# Nanobody variants against a Stage 0 sporulation protein A homolog

The target is the Stage 0 sporulation protein A homolog from Eubacteriales.

Target sequence: MRILIAEDDYVNRRFLFKFFSQYGDCDMVVNGEEAVQAFMFSVEEKDPYDVVCLDIMMPKLDGLKALKMINSIEKEKQITYENLSKKFVITALDNAKDVQNAFELGCEVYVTKPINTDKLIEVMKKLNLDIDDKK

Starting nanobody, numbered sequentially rather than by an antibody scheme: QWQLVESGGGLVQAGGSLRLSCTASGFTYIPKAMGWYRQTAGNEREWVALISRTGLAIYADSVKGRFTISRDNAKNTVYLQMNSLKPEDTAVYYCTAIRRISRAHGVYYWGQGTPVTVSS

Modelled complex:
């Protein structure tokens, strides 16, 4: 399982990496431009990410714009529903409009800040990822 | 070592078209991706379009349906066809080429920029 983590905050990025590295091979980027670039490279090399984590609030290109561009890549490649990357977003508590927009763009789950292990276990369950298949 | 030379900018009336081109030289291999950014005074550069080596193209919402990016790998050249231009498209347009350095990271190379002015 390949996982892309896009988070500009060092503490959150390190926490996400430590958690998700138990389940797969993780790449970390710090803004939306890098997230889109990494996703495009992965599709071009026929080794796509299975899971994409996006913080909505990032420099250069925010997480919603990155999600929209990632959707455009998947549509251009005509990826079927069952093969689409599983996407979740990280957001502040007051971002109901951004959460709704993320779901319209194919995000399956959101996580509110502050992040913790219990919230990430819930993400794994909602994405239908096996929480007992640690590597 | 790597050099990007843009051409095709200029002055055009709203509703008009321009075609930008950018040739990469000094490259020992075909860039992983090429594209265009633009910048207005007092703002950060913004993404316009990016195209991969195999022709996978992505666009900013503000230009989708009006701009078309393409590339010629044999010439290491990227093109931006800009149709239905609006005054809001006025900017300095920068060509970029991306060298991949790791699985998730690339180094951006930049041209000097070509000014585009769209008059109302």
């Amino acid at each position: 399982m390949r996982i892309l983590i896009a988070e500009d905050d060092y503490v959150n990025r390190r926490f996400l990496f430590k958690f998700f590295s138990q389940y797969g091979d993780c790449d970390m980027v710090v803004n939306g431009e890098e997230a889109v670039q990494a996703f495009m490279f992965s599709v071009e090399e026929k080794d796509p990410y299975d899971v994409v984590c996006l913080d909505i609030m990032m420099p250069k290109l925010d997480g919603l714009k990155a999600l929209k561009m990632i959707n455009s890549i998947e549509k251009e490649k005509q990826i079927t529903y069952e093969n689409l990357s599983k996407k979740f977003v990280i957001t502040a508590l007051d971002n109901a409009k951004d959460v709704q927009n993320a779901f319209e763009l194919g995000c399956e789950v959101y996580v509110t800040k502050p992040i913790n292990t219990d919230k990430l276990i819930e993400v794994m369950k909602k994405l239908n990822l096996d929480i007992d298949d640690k590597k | 070592q790597w050099q990007l030379v843009e051409s095709g900018g200029g002055l055009v009336q709203a509703g008009g078209s321009l075609r930008l081109s950018c040739t990469a030289s000094g490259f020992t291999y075909i860039p992983k991706a090429m594209g265009w950014y633009r910048q207005t005074a007092g703002n950060e550069r913004e993404w316009v379009a990016l195209i991969s080596r195999t022709g996978l193209a992505i666009y900013a919402d503000s230009v989708k349906g009006r701009f078309t990016i393409s590339r010629d790998n044999a010439k290491n050249t990227v093109y931006l066809q800009m149709n239905s231009l609006k005054p809001e498209d006025t900017a300095v347009y920068y060509c970029t080429a991306i060298r991949r350095i790791s699985r998730a990271h690339g180094v951006y190379y930049w041209g000097q920029g070509t000014p585009v002015t769209v008059s109302s």

All structures and effects on binding described here come from computation, not experiment.

## The CDR loops around target M40 and D27

Round 1 combines A33->Y/I58->R in the binder, and the pair is predicted to be highly damaging. In the starting design, A33 of CDR1 grazes target M40, while I58 of CDR2 rests against target I73. The variant cannot be placed reliably on the target. Added bulk near the methionine or charge beside the isoleucine could be responsible, but the two swaps are not separated.

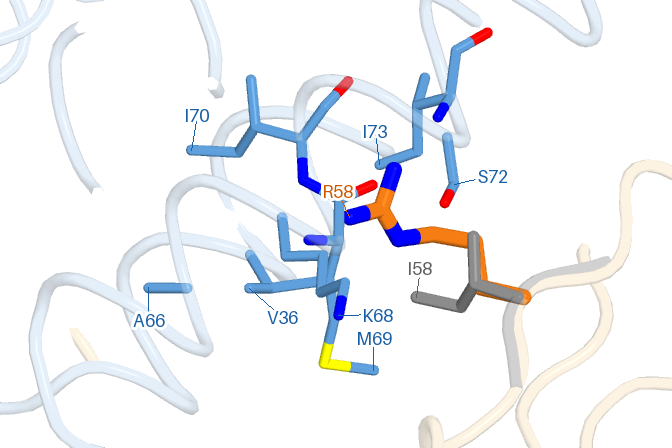
I58->R is laid onto the earlier design's pose near target M69, S72 and I73, with the old side chain gray, the new one orange and target residues blue. Each close-up shows one of several predicted models, with close polar atoms joined by dashes; a bond that most other predictions lack is treated as absent in the text.

In round 2, A104->M in CDR3 is predicted to weaken binding. The alanine sits against D27 on a target strand, and with methionine no dependable binding arrangement emerges. The site may lack room for a long side chain.

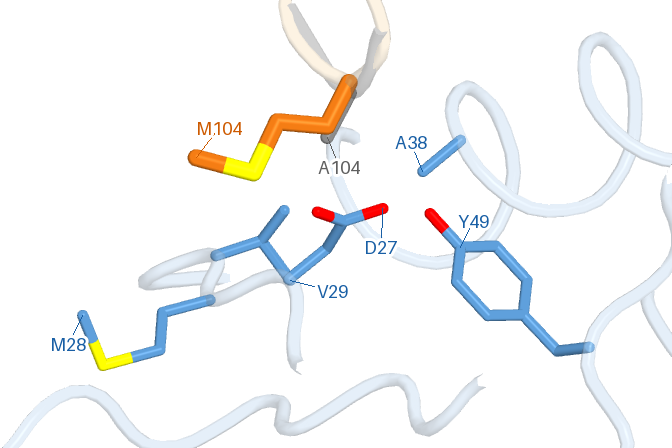
A104->M is shown with target D27, M28, V29 and Y49.

Round 3 introduces S52->I in CDR2, and the modelled interface deteriorates sharply. The serine touches target M40 and hydrogen-bonds to target E44. The variant's position is uncertain, but isoleucine is larger and has no hydroxyl to offer the carboxylate, which may explain the result.

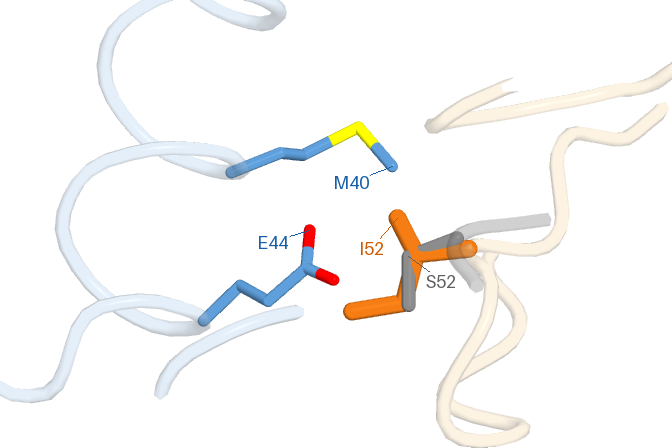
S52->I is shown with target M40 and E44.

A104->P, in round 4, gives a predicted loss. Alanine's contact with target D27 again gives way to an ill-defined complex. Proline restricts the backbone and removes its amide hydrogen, so the loop may need alanine's backbone geometry as well as its small size.

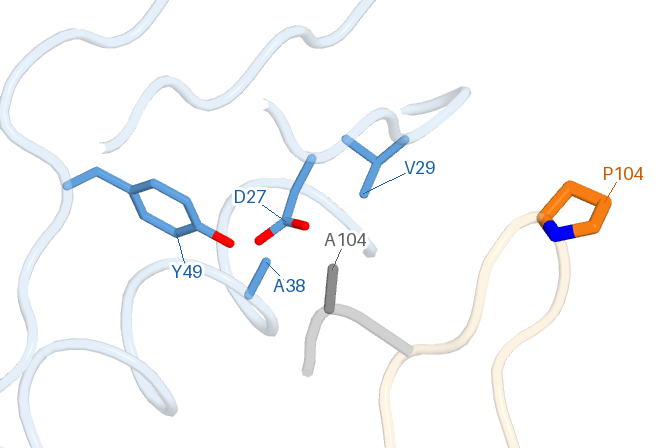
A104->P is laid onto the earlier design's pose near target D27, V29, A38 and Y49.

Round 5 pairs L50->F/A104->M and is predicted to impair binding severely. L50 of CDR2 originally lies against target M40, and A104 against target D27, but the new contacts cannot be assigned. The loss exceeds that of A104->M alone, suggesting that phenylalanine adds a penalty, perhaps through crowding. The starting design remains the current lead.

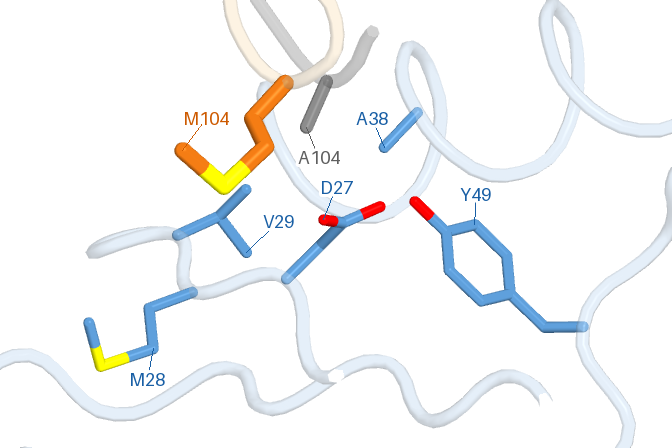
The A104->M swap of this pair is shown with target D27, M28, V29 and Y49.

## Contacts along the target helices

In round 6, R100->Q in CDR3 is predicted to strengthen binding. Glutamine keeps arginine's packing against target F41 and replaces the salt bridge to target E45 with a hydrogen bond. Elsewhere, binder L50 loses contact with target M40. A neutral polar partner appears sufficient for E45, although the contacts do not show why it is preferred. This variant becomes the current lead.

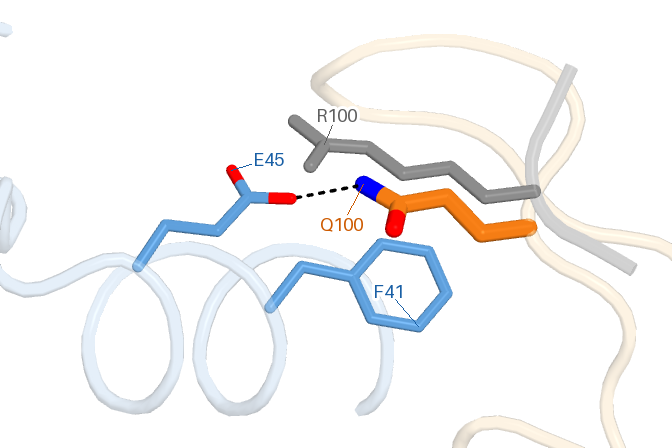
R100->Q is shown with target F41 and E45.

Round 7 makes the CDR2 swap L56->I, which is predicted to be tolerated, with no clear change. Both isomers lie against target E76 and K77, whose side chains offer nonpolar carbon segments below their charged tips. The current lead keeps leucine.

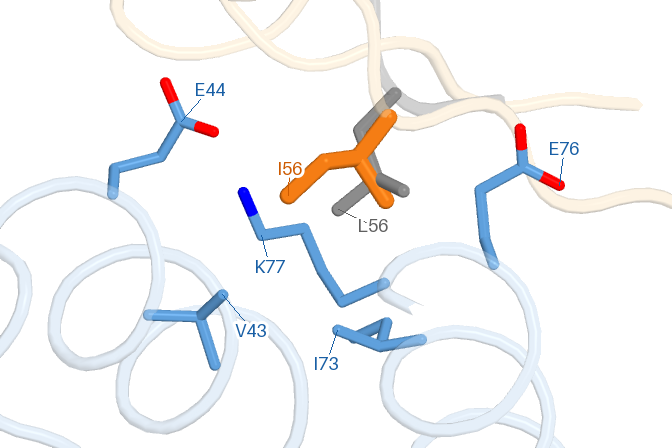
L56->I is shown with target I73, E76 and K77.

With S52->T in round 8, the modelled interface is essentially unchanged. Like serine, threonine contacts target M40 and E44 and hydrogen-bonds to the latter. Set beside the isoleucine result, this suggests that a small branch is acceptable when the hydroxyl remains. The swap is not carried forward.

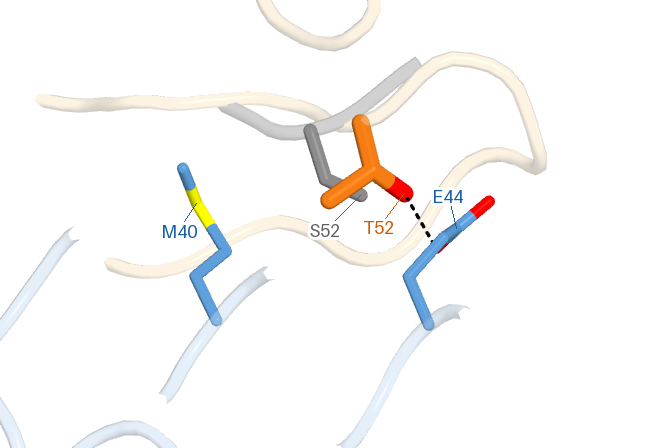
S52->T is shown with target M40 and E44.

Round 9 tests Y108->T in CDR3, and the modelled interface improves. In the current lead, tyrosine leans on target E33 and Q37 but lacks the hydrogen bond to Q37 seen in the starting design. Threonine forms such a bond, and binder L50 regains its contact with target M40. The shorter side chain may position its hydroxyl better for the glutamine amide. T108 joins Q100 in the current lead.

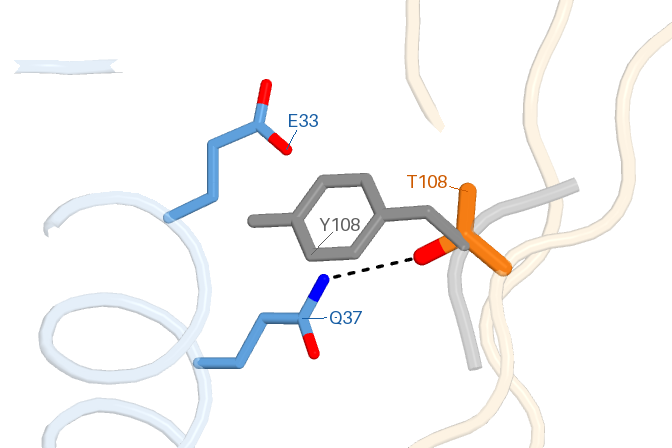
Y108->T is shown with target E33 and Q37.

In round 10, L56->R is predicted to be damaging. Leucine now contacts target I73 as well as E76 and K77. Arginine keeps the latter pair and adds a salt bridge to target E44, but gives up I73. Binder K32 also loses its salt bridge to target E45, and binder S52 its packing against target M40. The new charge pair apparently does not repay these losses, and leucine stays.

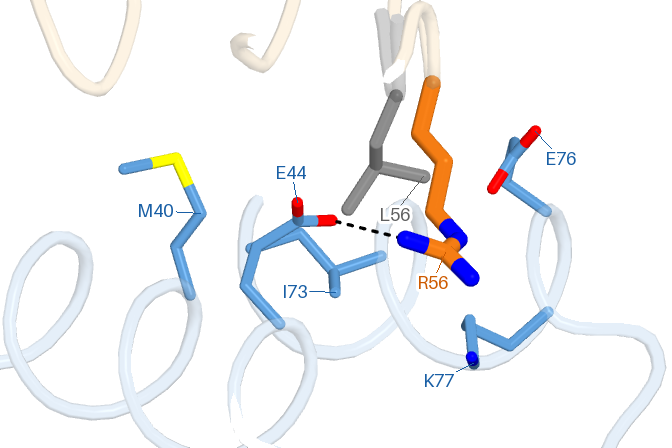
L56->R is shown with target E44, I73, E76 and K77.

A57->R, in round 11, is predicted to be neutral. Either residue at this CDR2 position only brushes target E76, and arginine forms no salt bridge with it. Binder S52 loses contact with target M40 without evident cost. The position seems peripheral, and the current lead is unchanged.

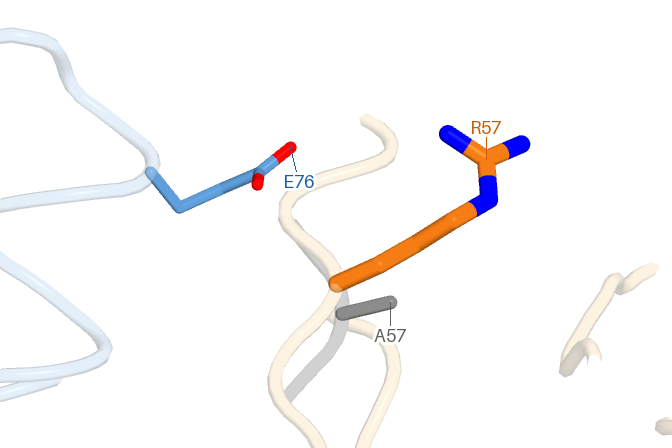
A57->R is shown with target E76.

## CDR3 at the acidic target strand

Round 12 introduces R103->G, with a large predicted loss. The arginine forms salt bridges with target D25 and D27, despite lying against the like-charged target R2. Glycine makes only a glancing contact with target F41, and binder H105 loses its hydrogen bond to the backbone of target M28. The charge pairing probably anchors this part of CDR3, and glycine's flexibility may loosen it further. R103 is retained.

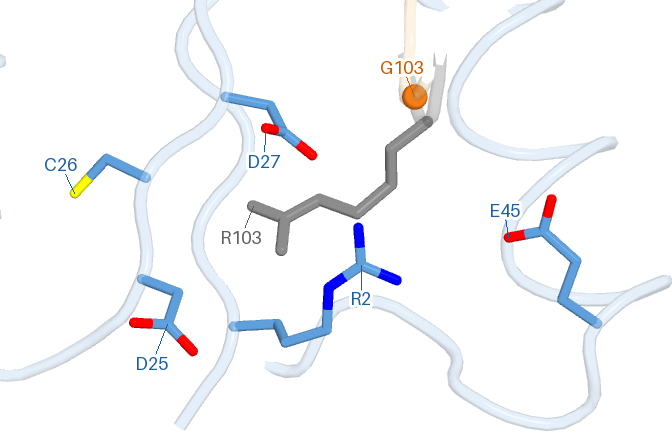
R103->G is shown with target R2, D25 and D27.

## CDR2 between target E44 and I73

In round 13, L56->Q is predicted to impair binding. Glutamine preserves leucine's contacts with target I73, E76 and K77 and adds a hydrogen bond to the I73 backbone, so the contacts alone do not explain the loss. One possibility is that removing water from the amide costs more than the bond returns.

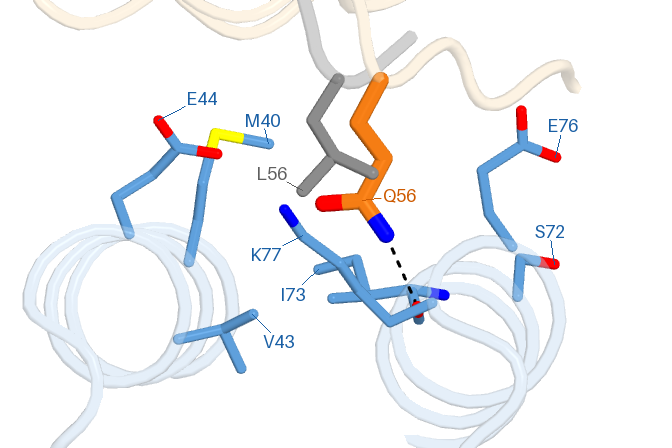
L56->Q is shown with target I73, E76 and K77.

Round 14 tries T54->V, and the modelled interface deteriorates markedly. Valine has nearly the shape of threonine and still touches target E44, but the hydrogen bond to that residue disappears. Because the swap exchanges a hydroxyl for a methyl group, it points to the polar interaction as the important feature here.

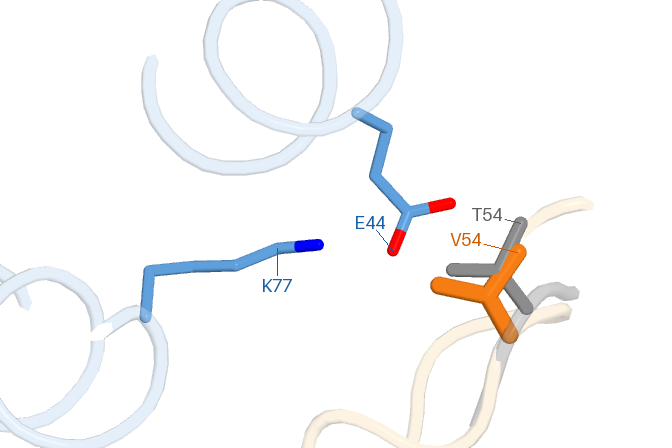
T54->V is shown with target E44 and K77.

The combination T54->S/L56->I in round 15 is predicted to be advantageous. Serine keeps the side-chain hydrogen bond to target E44, and a backbone hydrogen bond takes the place of threonine's packing. Isoleucine covers target I73, E76 and K77 as leucine does, while binder K32 gains contact with E44. Since L56->I alone is neutral in round 7, serine is the likelier contributor, but that comparison uses an earlier lead and the swaps may cooperate. Both enter the current lead.

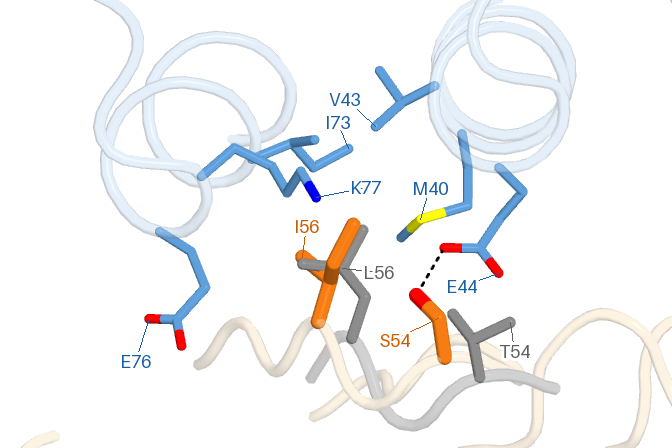
T54->S/L56->I is shown with target E44, I73, E76 and K77.

Round 16 applies I58->L/S102->H and is predicted to weaken binding. I58 spans target M69, S72 and I73, whereas leucine keeps only I73 of these and reaches target M40. In CDR3, S102 skims target F41, and histidine finds no lasting partner. Binder R103 gains packing against target D27, but binder T108 loses its hydrogen bond to target Q37. A poorer fit along the helices is plausible, though neither swap can be blamed individually, and neither is kept.

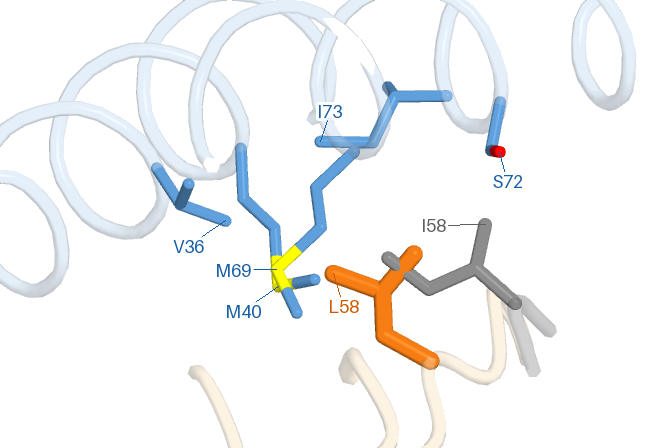
I58->L is shown with target M40, M69, S72 and I73.

In round 17, I56->Y is predicted to be strongly damaging. Tyrosine retains the contacts with target I73, E76 and K77 and extends to target M40 and E44, so no missing contact accounts for the result. The ring may crowd the region where binder S52 and S54 meet E44.

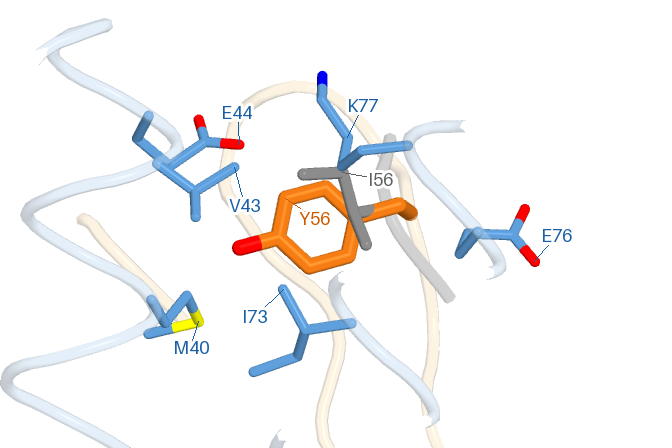
I56->Y is shown with target M40, E44, I73, E76 and K77.

## The interface as a whole

The best design is the lead from round 15, carrying T54->S/L56->I/R100->Q/Y108->T. It shows a large predicted gain over the start, and its interface is modelled with moderate confidence.

Final sequence: QWQLVESGGGLVQAGGSLRLSCTASGFTYIPKAMGWYRQTAGNEREWVALISRSGIAIYADSVKGRFTISRDNAKNTVYLQMNSLKPEDTAVYYCTAIRQISRAHGVTYWGQGTPVTVSS

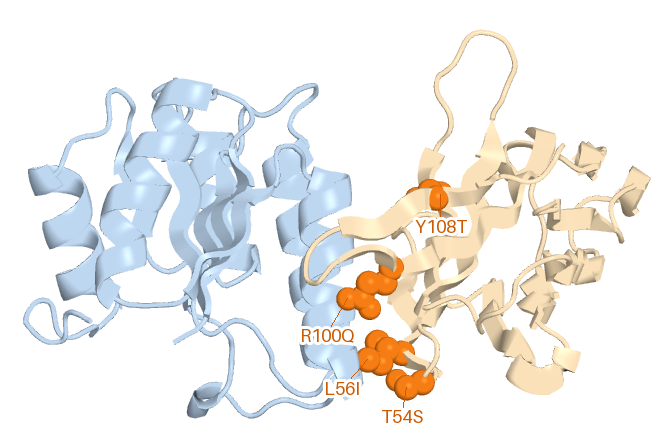
The final complex is shown with the target pale blue, the binder pale orange and the side chains that differ from the start as orange spheres.

The predictions favor small hydroxyl-bearing residues at binder positions 52 and 54, where serine or threonine can hydrogen-bond to target E44. Beside them, they favor medium aliphatic side chains: leucine or isoleucine at 56 against target I73, E76 and K77 and, on less direct evidence, L50 against target M40 and I58 against target M69, S72 and I73. In CDR3, the preferred residues are arginine at 103 for target D25 and D27, a compact alanine at 104, and neutral hydrogen-bonding groups at 100 and 108, with glutamine facing target E45 and threonine facing target Q37. Binder K32, Y37, W47, D61 and I98 also contact the target in the final model, but their alternatives are untested.

The predictions disfavor nonpolar replacements for the hydroxyls at binder positions 52 and 54, glycine at 103, and methionine or proline at 104. At 56, arginine, glutamine and tyrosine each add an interaction yet weaken predicted binding, so a side chain of suitable size and polarity is favored over one that simply makes new contacts.